User: The target is a bacterial glutaredoxin domain-containing protein, or possibly one domain of it: MKKIIIYSASWCPWCRKMKEFLNKLNLEYEERDVDQNLEWRNELFQKTGQMGIPVTIVIDNNDKEHLIIGYDPASLMEIISQEKNG

The starting binder is a nanobody: DVQLVESGGGVVQPGGSLRLSCVASGYDDSVDFTGWYRQAPGKEREKVAHITASGKPNYADSAKGRFTISRDESKNTVYLQMNSLRPEDTAAYYCRAFDLEYITFYWGQGTLVTVSS

A model of the two together, with the target as the first chain:
């Protein structure tokens, strides 16, 4: 796993929970606050077709992007497990 | 000790419907249902439907428009309503839960669904 990006906003409780889970796993991530940068808001829509947050993007060791829409720790672990097994 | 028990499988004709149930026992606040998976003979286990902690459903392309995942938190039960069933839906169906505390998945034993004429 090369990089994790989370699209978030400060008012978002589910975003906080997702960041807490990433921190629990000691995973580094880049936070993109969609209220602070319109380019990140546009980027979120281009990648996912929707404006809901959090959205977590995992870029794996093969440069494939995995999109996780919403607070979804199980999907994150599934992606990590695929790299370990694959 | 978390245990997941699936039920509701059976034999149906093409176009028929089944409702699968997954009941959890031995759980605490750190365990969430994550969804339904299936495995046809000779194939890898694949996701059918996923439900997030906030209740948001997500479906595999093969299930969209035909299957509905739902959760009854008062009974610790997750359902998969399967409509317009096809022979290619024939598989063992498993529910899965995720434990946030131990960072691990739990699987049920499976319930068999057979769709044939």

Where do they meet?

Model: The site combines helix residues of the target (W14, F21, K24, L25, P73, A74, S75, M77 and E78) with strand residue I69 and loop residues P54, G70, Y71 and D72. The nanobody's CDR2 lies near W14, Y71 and D72, while CDR3 covers a largely hydrophobic patch around F21 and M77. Numbering runs sequentially along each chain, not by an antibody scheme. All structures and outcomes here are computed predictions, and real binding may differ.

User: What does S to D at position 54 of the binder do?

Model: It scores level with the starting design, which remains the running best. In CDR2, S54 touches only the target's W14. Aspartate also reaches G70 and Y71 and hydrogen bonds to the Y71 backbone, but binder H50 loses its packing against target D72. The extra contacts bring no net benefit.

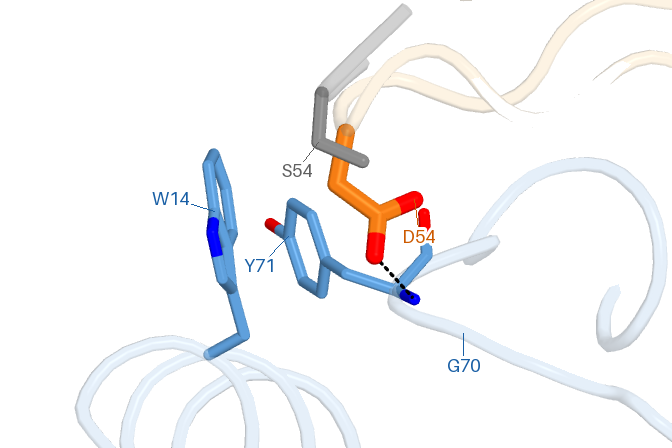
S to D at position 54, with the old side chain gray, the new one orange and target W14, G70 and Y71 blue. In every panel, a dashed line is a polar contact in that particular model; the text goes by what most predictions agree on, which may be fewer bonds.

User: And R to H at position 96?

Model: That is a predicted loss. R96, in CDR3, forms a salt bridge with the target's E78. Histidine is shorter and mostly uncharged, so it probably cannot replace that pairing, though the mutant's placement is too uncertain to read its contacts.

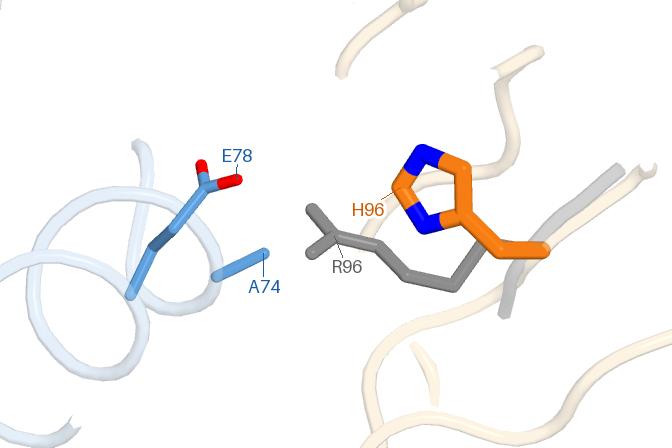
R to H at position 96, laid onto the earlier design's pose, with target A74 and E78.

User: How about T to M at position 52?

Model: The prediction hardly moves, so T52 stays. Both side chains rest against the target's D72 from CDR2, while binder T34 loses touch with target A74. A longer, greasier side chain seems to offer little beside an aspartate.

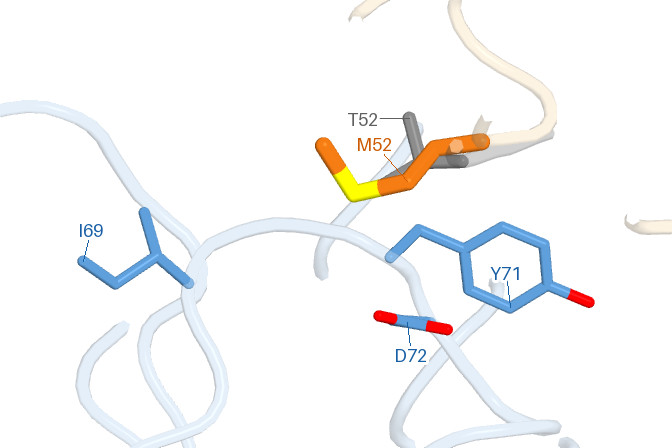
T to M at position 52, with target I69, Y71 and D72.

User: What about S to E at position 54 together with L to V at position 100?

Model: This mutant scores above the starting design and becomes the running best. E54 keeps the contact with target W14, adds G70 and Y71, and hydrogen bonds to the Y71 backbone. In CDR3, V100 sits against target F21 and P73 as leucine did, although that position's backbone hydrogen bond to K24 goes, and binder I103 leaves F21. Neither mutation can be credited alone, especially as aspartate made the same contacts at 54 without a gain.

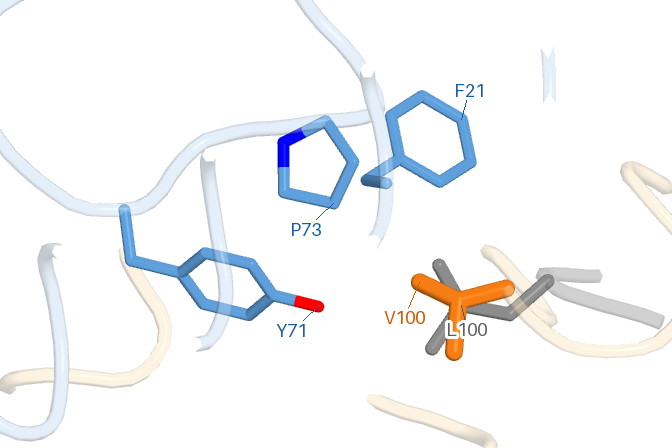
L to V at position 100, with target F21, Y71 and P73.

User: From there, V to I at position 100?

Model: It scores below the running best. Isoleucine meets the same target residues as valine, F21 and P73, so the contacts do not explain the drop. Its extra carbon may simply fit less comfortably.

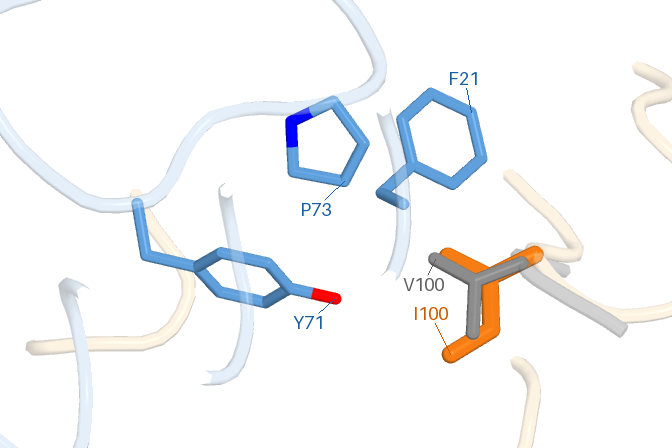
V to I at position 100, with target F21, Y71 and P73.

User: What happens with T to Y at position 52 plus E to T at position 54?

Model: The pair gives a predicted loss. Y52 still leans on target D72, but binder H50 no longer does. T54 makes no consistent contact, giving up W14, G70, Y71 and the backbone hydrogen bond. Threonine may be too short to reach them, though the bulky tyrosine could share the blame.

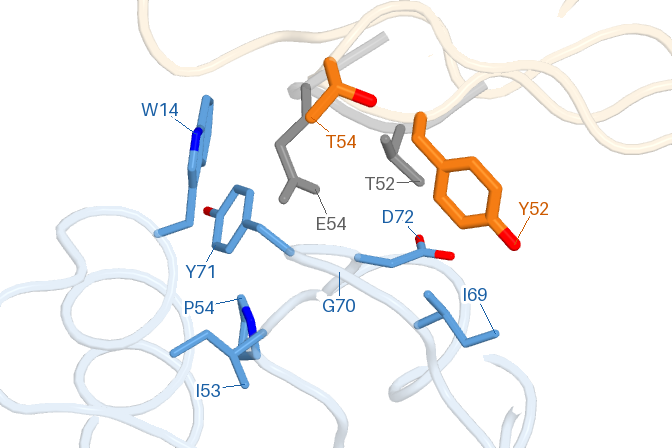
T to Y at position 52 and E to T at position 54, with target W14, I53, P54, I69, G70, Y71 and D72.

User: And E to H at position 54 with V to Y at position 100?

Model: This one scores far below the running best. H54 preserves glutamate's contacts, including the bond to the target's Y71 backbone. Y100 keeps target F21 but loses P73, and binder I103 regains F21. A large ring may suit this spot poorly, but the acid at 54 disappears too, and the two effects cannot be separated.

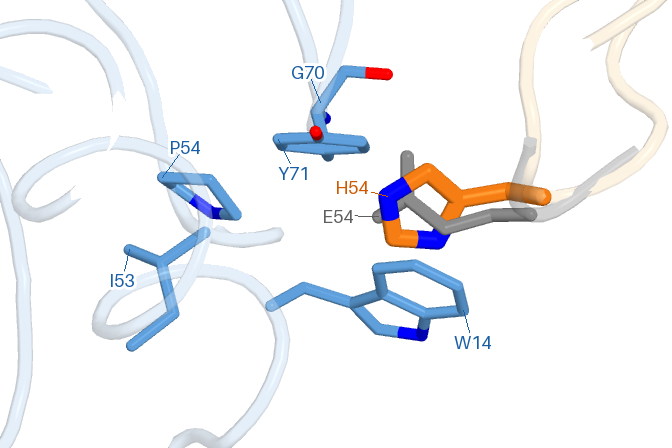
E to H at position 54, with target W14, I53, P54, G70 and Y71.

User: What does F to I at position 98 do?

Model: It brings a predicted loss. F98, in CDR3, nestles among the target's F21, P73, A74 and M77, whereas isoleucine only grazes F21, P73 and M77. The surroundings rearrange too. Binder R96 loses its salt bridge to target E78, binder E101 trades a backbone hydrogen bond to target K24 for a salt bridge, and binder K47 and H50 pick up contacts with E78 and A74 respectively. The broad aromatic ring apparently fills this patch as isoleucine cannot.

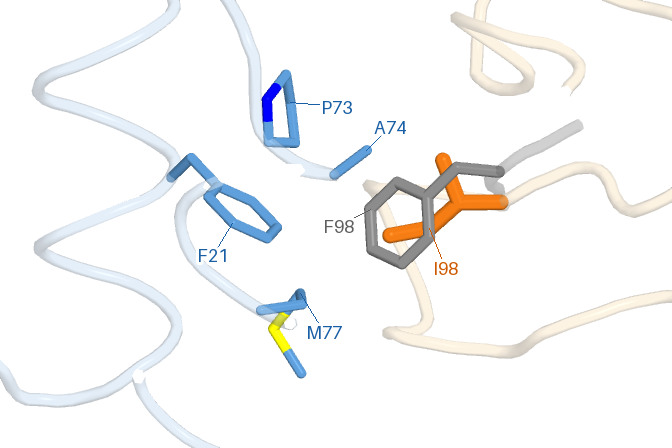
F to I at position 98, with target F21, P73, A74 and M77.

User: What about F to R at position 105?

Model: The mutant scores below the running best. F105, late in CDR3, covers the target's A74 and M77. Arginine hydrogen bonds to target S81 instead, and binder F98 also slips off A74. The polar contact seems a poor trade for hydrophobic cover.

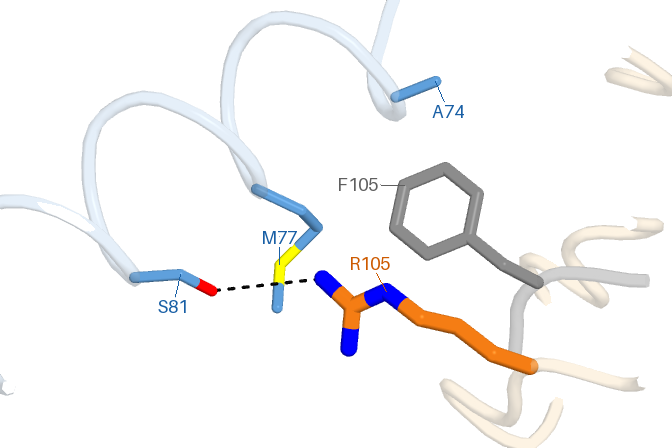
F to R at position 105, with target A74, M77 and S81.

User: And F to V at position 105?

Model: That is a large predicted loss. Valine has no lasting contact with the target, and binder framework residue K47 loses its salt bridge to target E78. Taken with the arginine result, this suggests that the position needs both reach and a nonpolar surface.

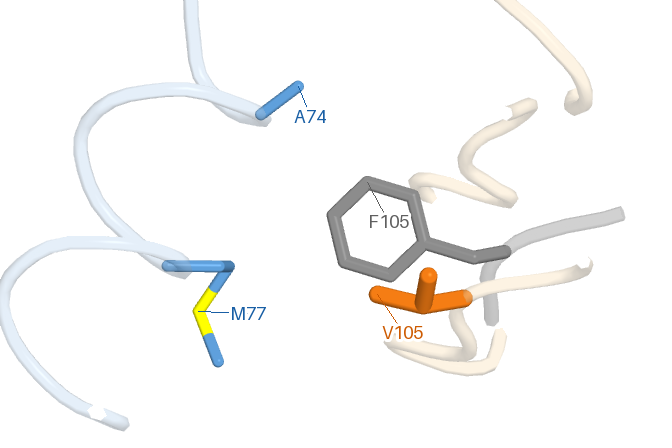
F to V at position 105, with target A74 and M77.

User: How does H to K at position 50 fare?

Model: It scores about even, so H50 stays. This CDR2 histidine touches and hydrogen bonds to the target's D72. Lysine makes a salt bridge there and a hydrogen bond to target S75, while binder T52 loses contact with D72. Either polar partner appears acceptable.

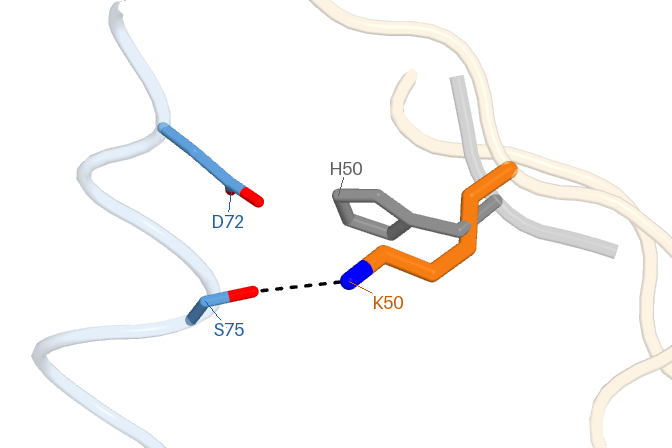
H to K at position 50, with target D72 and S75.

User: What about I to L at position 103?

Model: The outcome is essentially unchanged, and I103 is kept. In CDR3, isoleucine lies against the target's K24 and M77, while leucine meets F21 and L25. These similar hydrophobic side chains seem to cover different parts of the patch equally well.

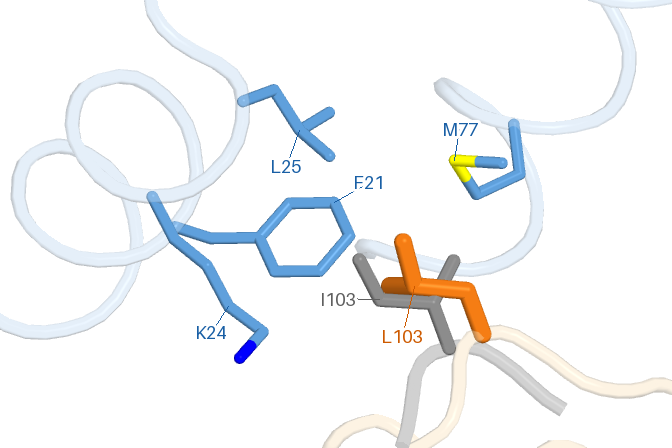
I to L at position 103, with target F21, K24, L25 and M77.

User: And T to N at position 52?

Model: It gives a predicted gain and becomes the running best. Asparagine keeps threonine's contact with target D72 and adds a hydrogen bond to the backbone of target I69. Next door, binder A53 gains a backbone-to-backbone hydrogen bond with target Y71. The small amide plausibly helps CDR2 settle against this exposed stretch of main chain.

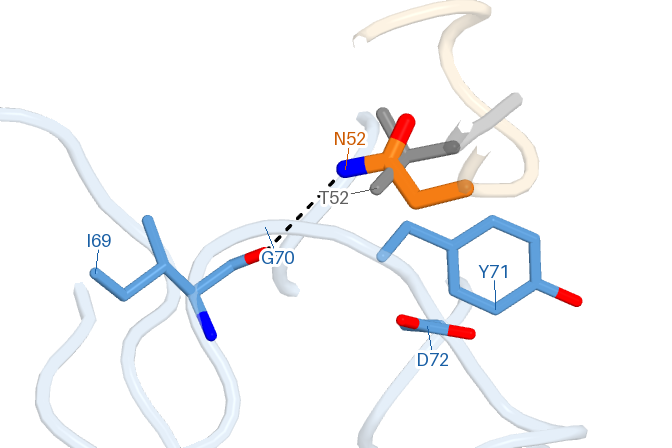
T to N at position 52, with target I69, G70, Y71 and D72.

User: What follows from N to R at position 52 with R to I at position 96?

Model: Together they score far below the running best. R52 retains the contacts with target I69 and D72, but I96 cannot form arginine's salt bridge to E78 and loses touch with the target. The binder shifts: its K47 also lets go of E78, its H50 stops pressing on D72, and its F33 replaces T34 against A74. Losing R96 is a likely contributor, given the histidine result, but R52 may matter too.

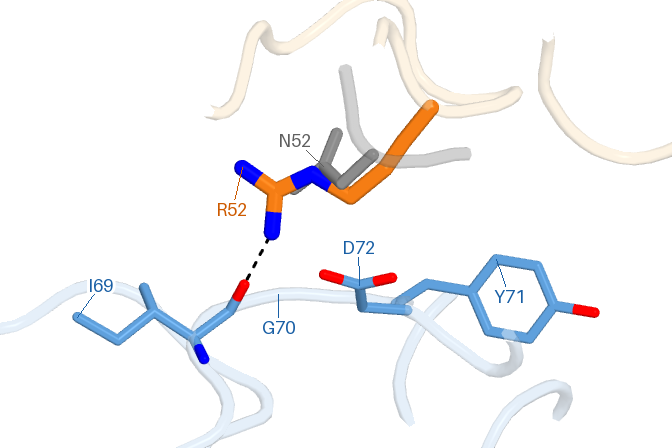
N to R at position 52, with target I69, G70, Y71 and D72.

User: How about K to R at position 56?

Model: It makes no clear predicted difference, so K56 stays. This CDR2 lysine has no stable target contact. Arginine reaches the target's I69, while binder I103 loses target L25. The position looks peripheral.

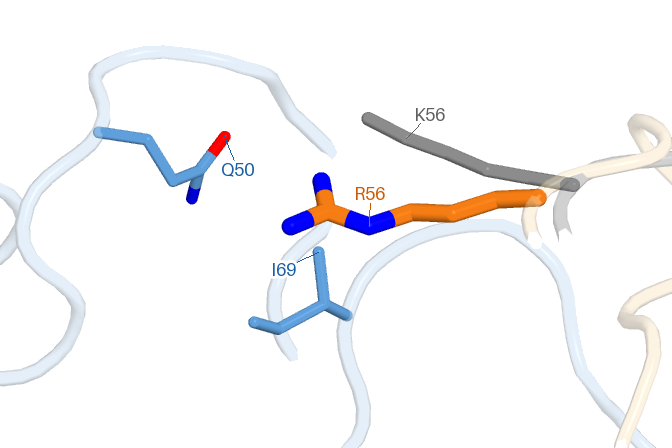
K to R at position 56, with target Q50 and I69.

User: And T to D at position 34?

Model: The result is a predicted loss. In CDR1, both side chains touch the target's A74, but CDR2 changes: binder E54 loses its contact and hydrogen bond with target Y71, and H50 its packing on D72, although A53 gains target W14. A negative charge may be unwelcome beside nonpolar A74, with acidic D72 and E78 nearby.

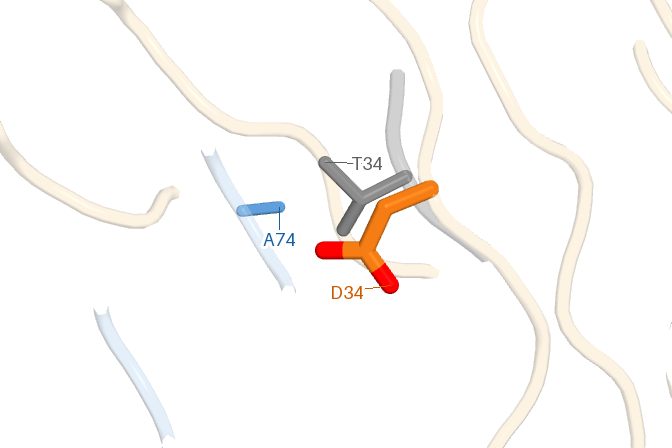
T to D at position 34, with target A74.

User: Which design is best overall?

Model: The one carrying T to N at position 52, S to E at position 54 and L to V at position 100. It scores far above the start, and its interface is predicted with moderate confidence.

Its sequence is: DVQLVESGGGVVQPGGSLRLSCVASGYDDSVDFTGWYRQAPGKEREKVAHINAEGKPNYADSAKGRFTISRDESKNTVYLQMNSLRPEDTAAYYCRAFDVEYITFYWGQGTLVTVSS

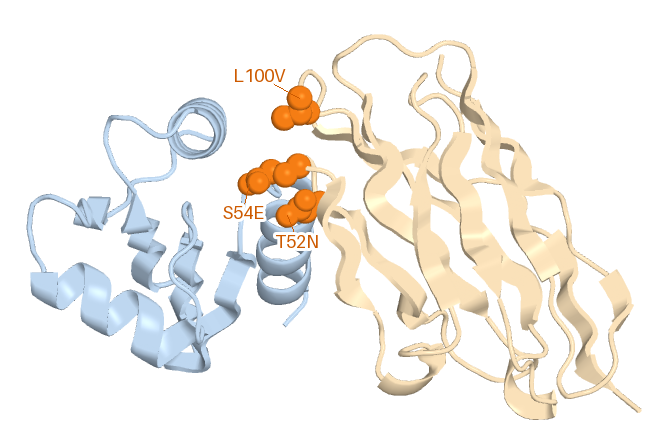
The final complex, with the target pale blue, the binder pale orange and side chains that differ from the start as orange spheres.

User: So what does this target want from a binder?

Model: The predictions favor hydrophobic cover over the target's F21, P73, A74 and M77, supplied by phenylalanines at binder positions 98 and 105, a compact valine at 100, and isoleucine or leucine at 103. Beside that patch, binder R96 and K47 pair with target E78, which also hydrogen bonds to binder Y37, and binder E101 pairs with target K24.

Along the target's stretch from I69 to D72, they favor polar CDR2 side chains: histidine or lysine at 50, asparagine at 52 and glutamate at 54, though glutamate's gain appears only alongside V100. They disfavor shrinking either phenylalanine, a charge at 105, removing R96, enlarging V100 or placing an acid at 34. Extra contacts alone do not guarantee a predicted gain.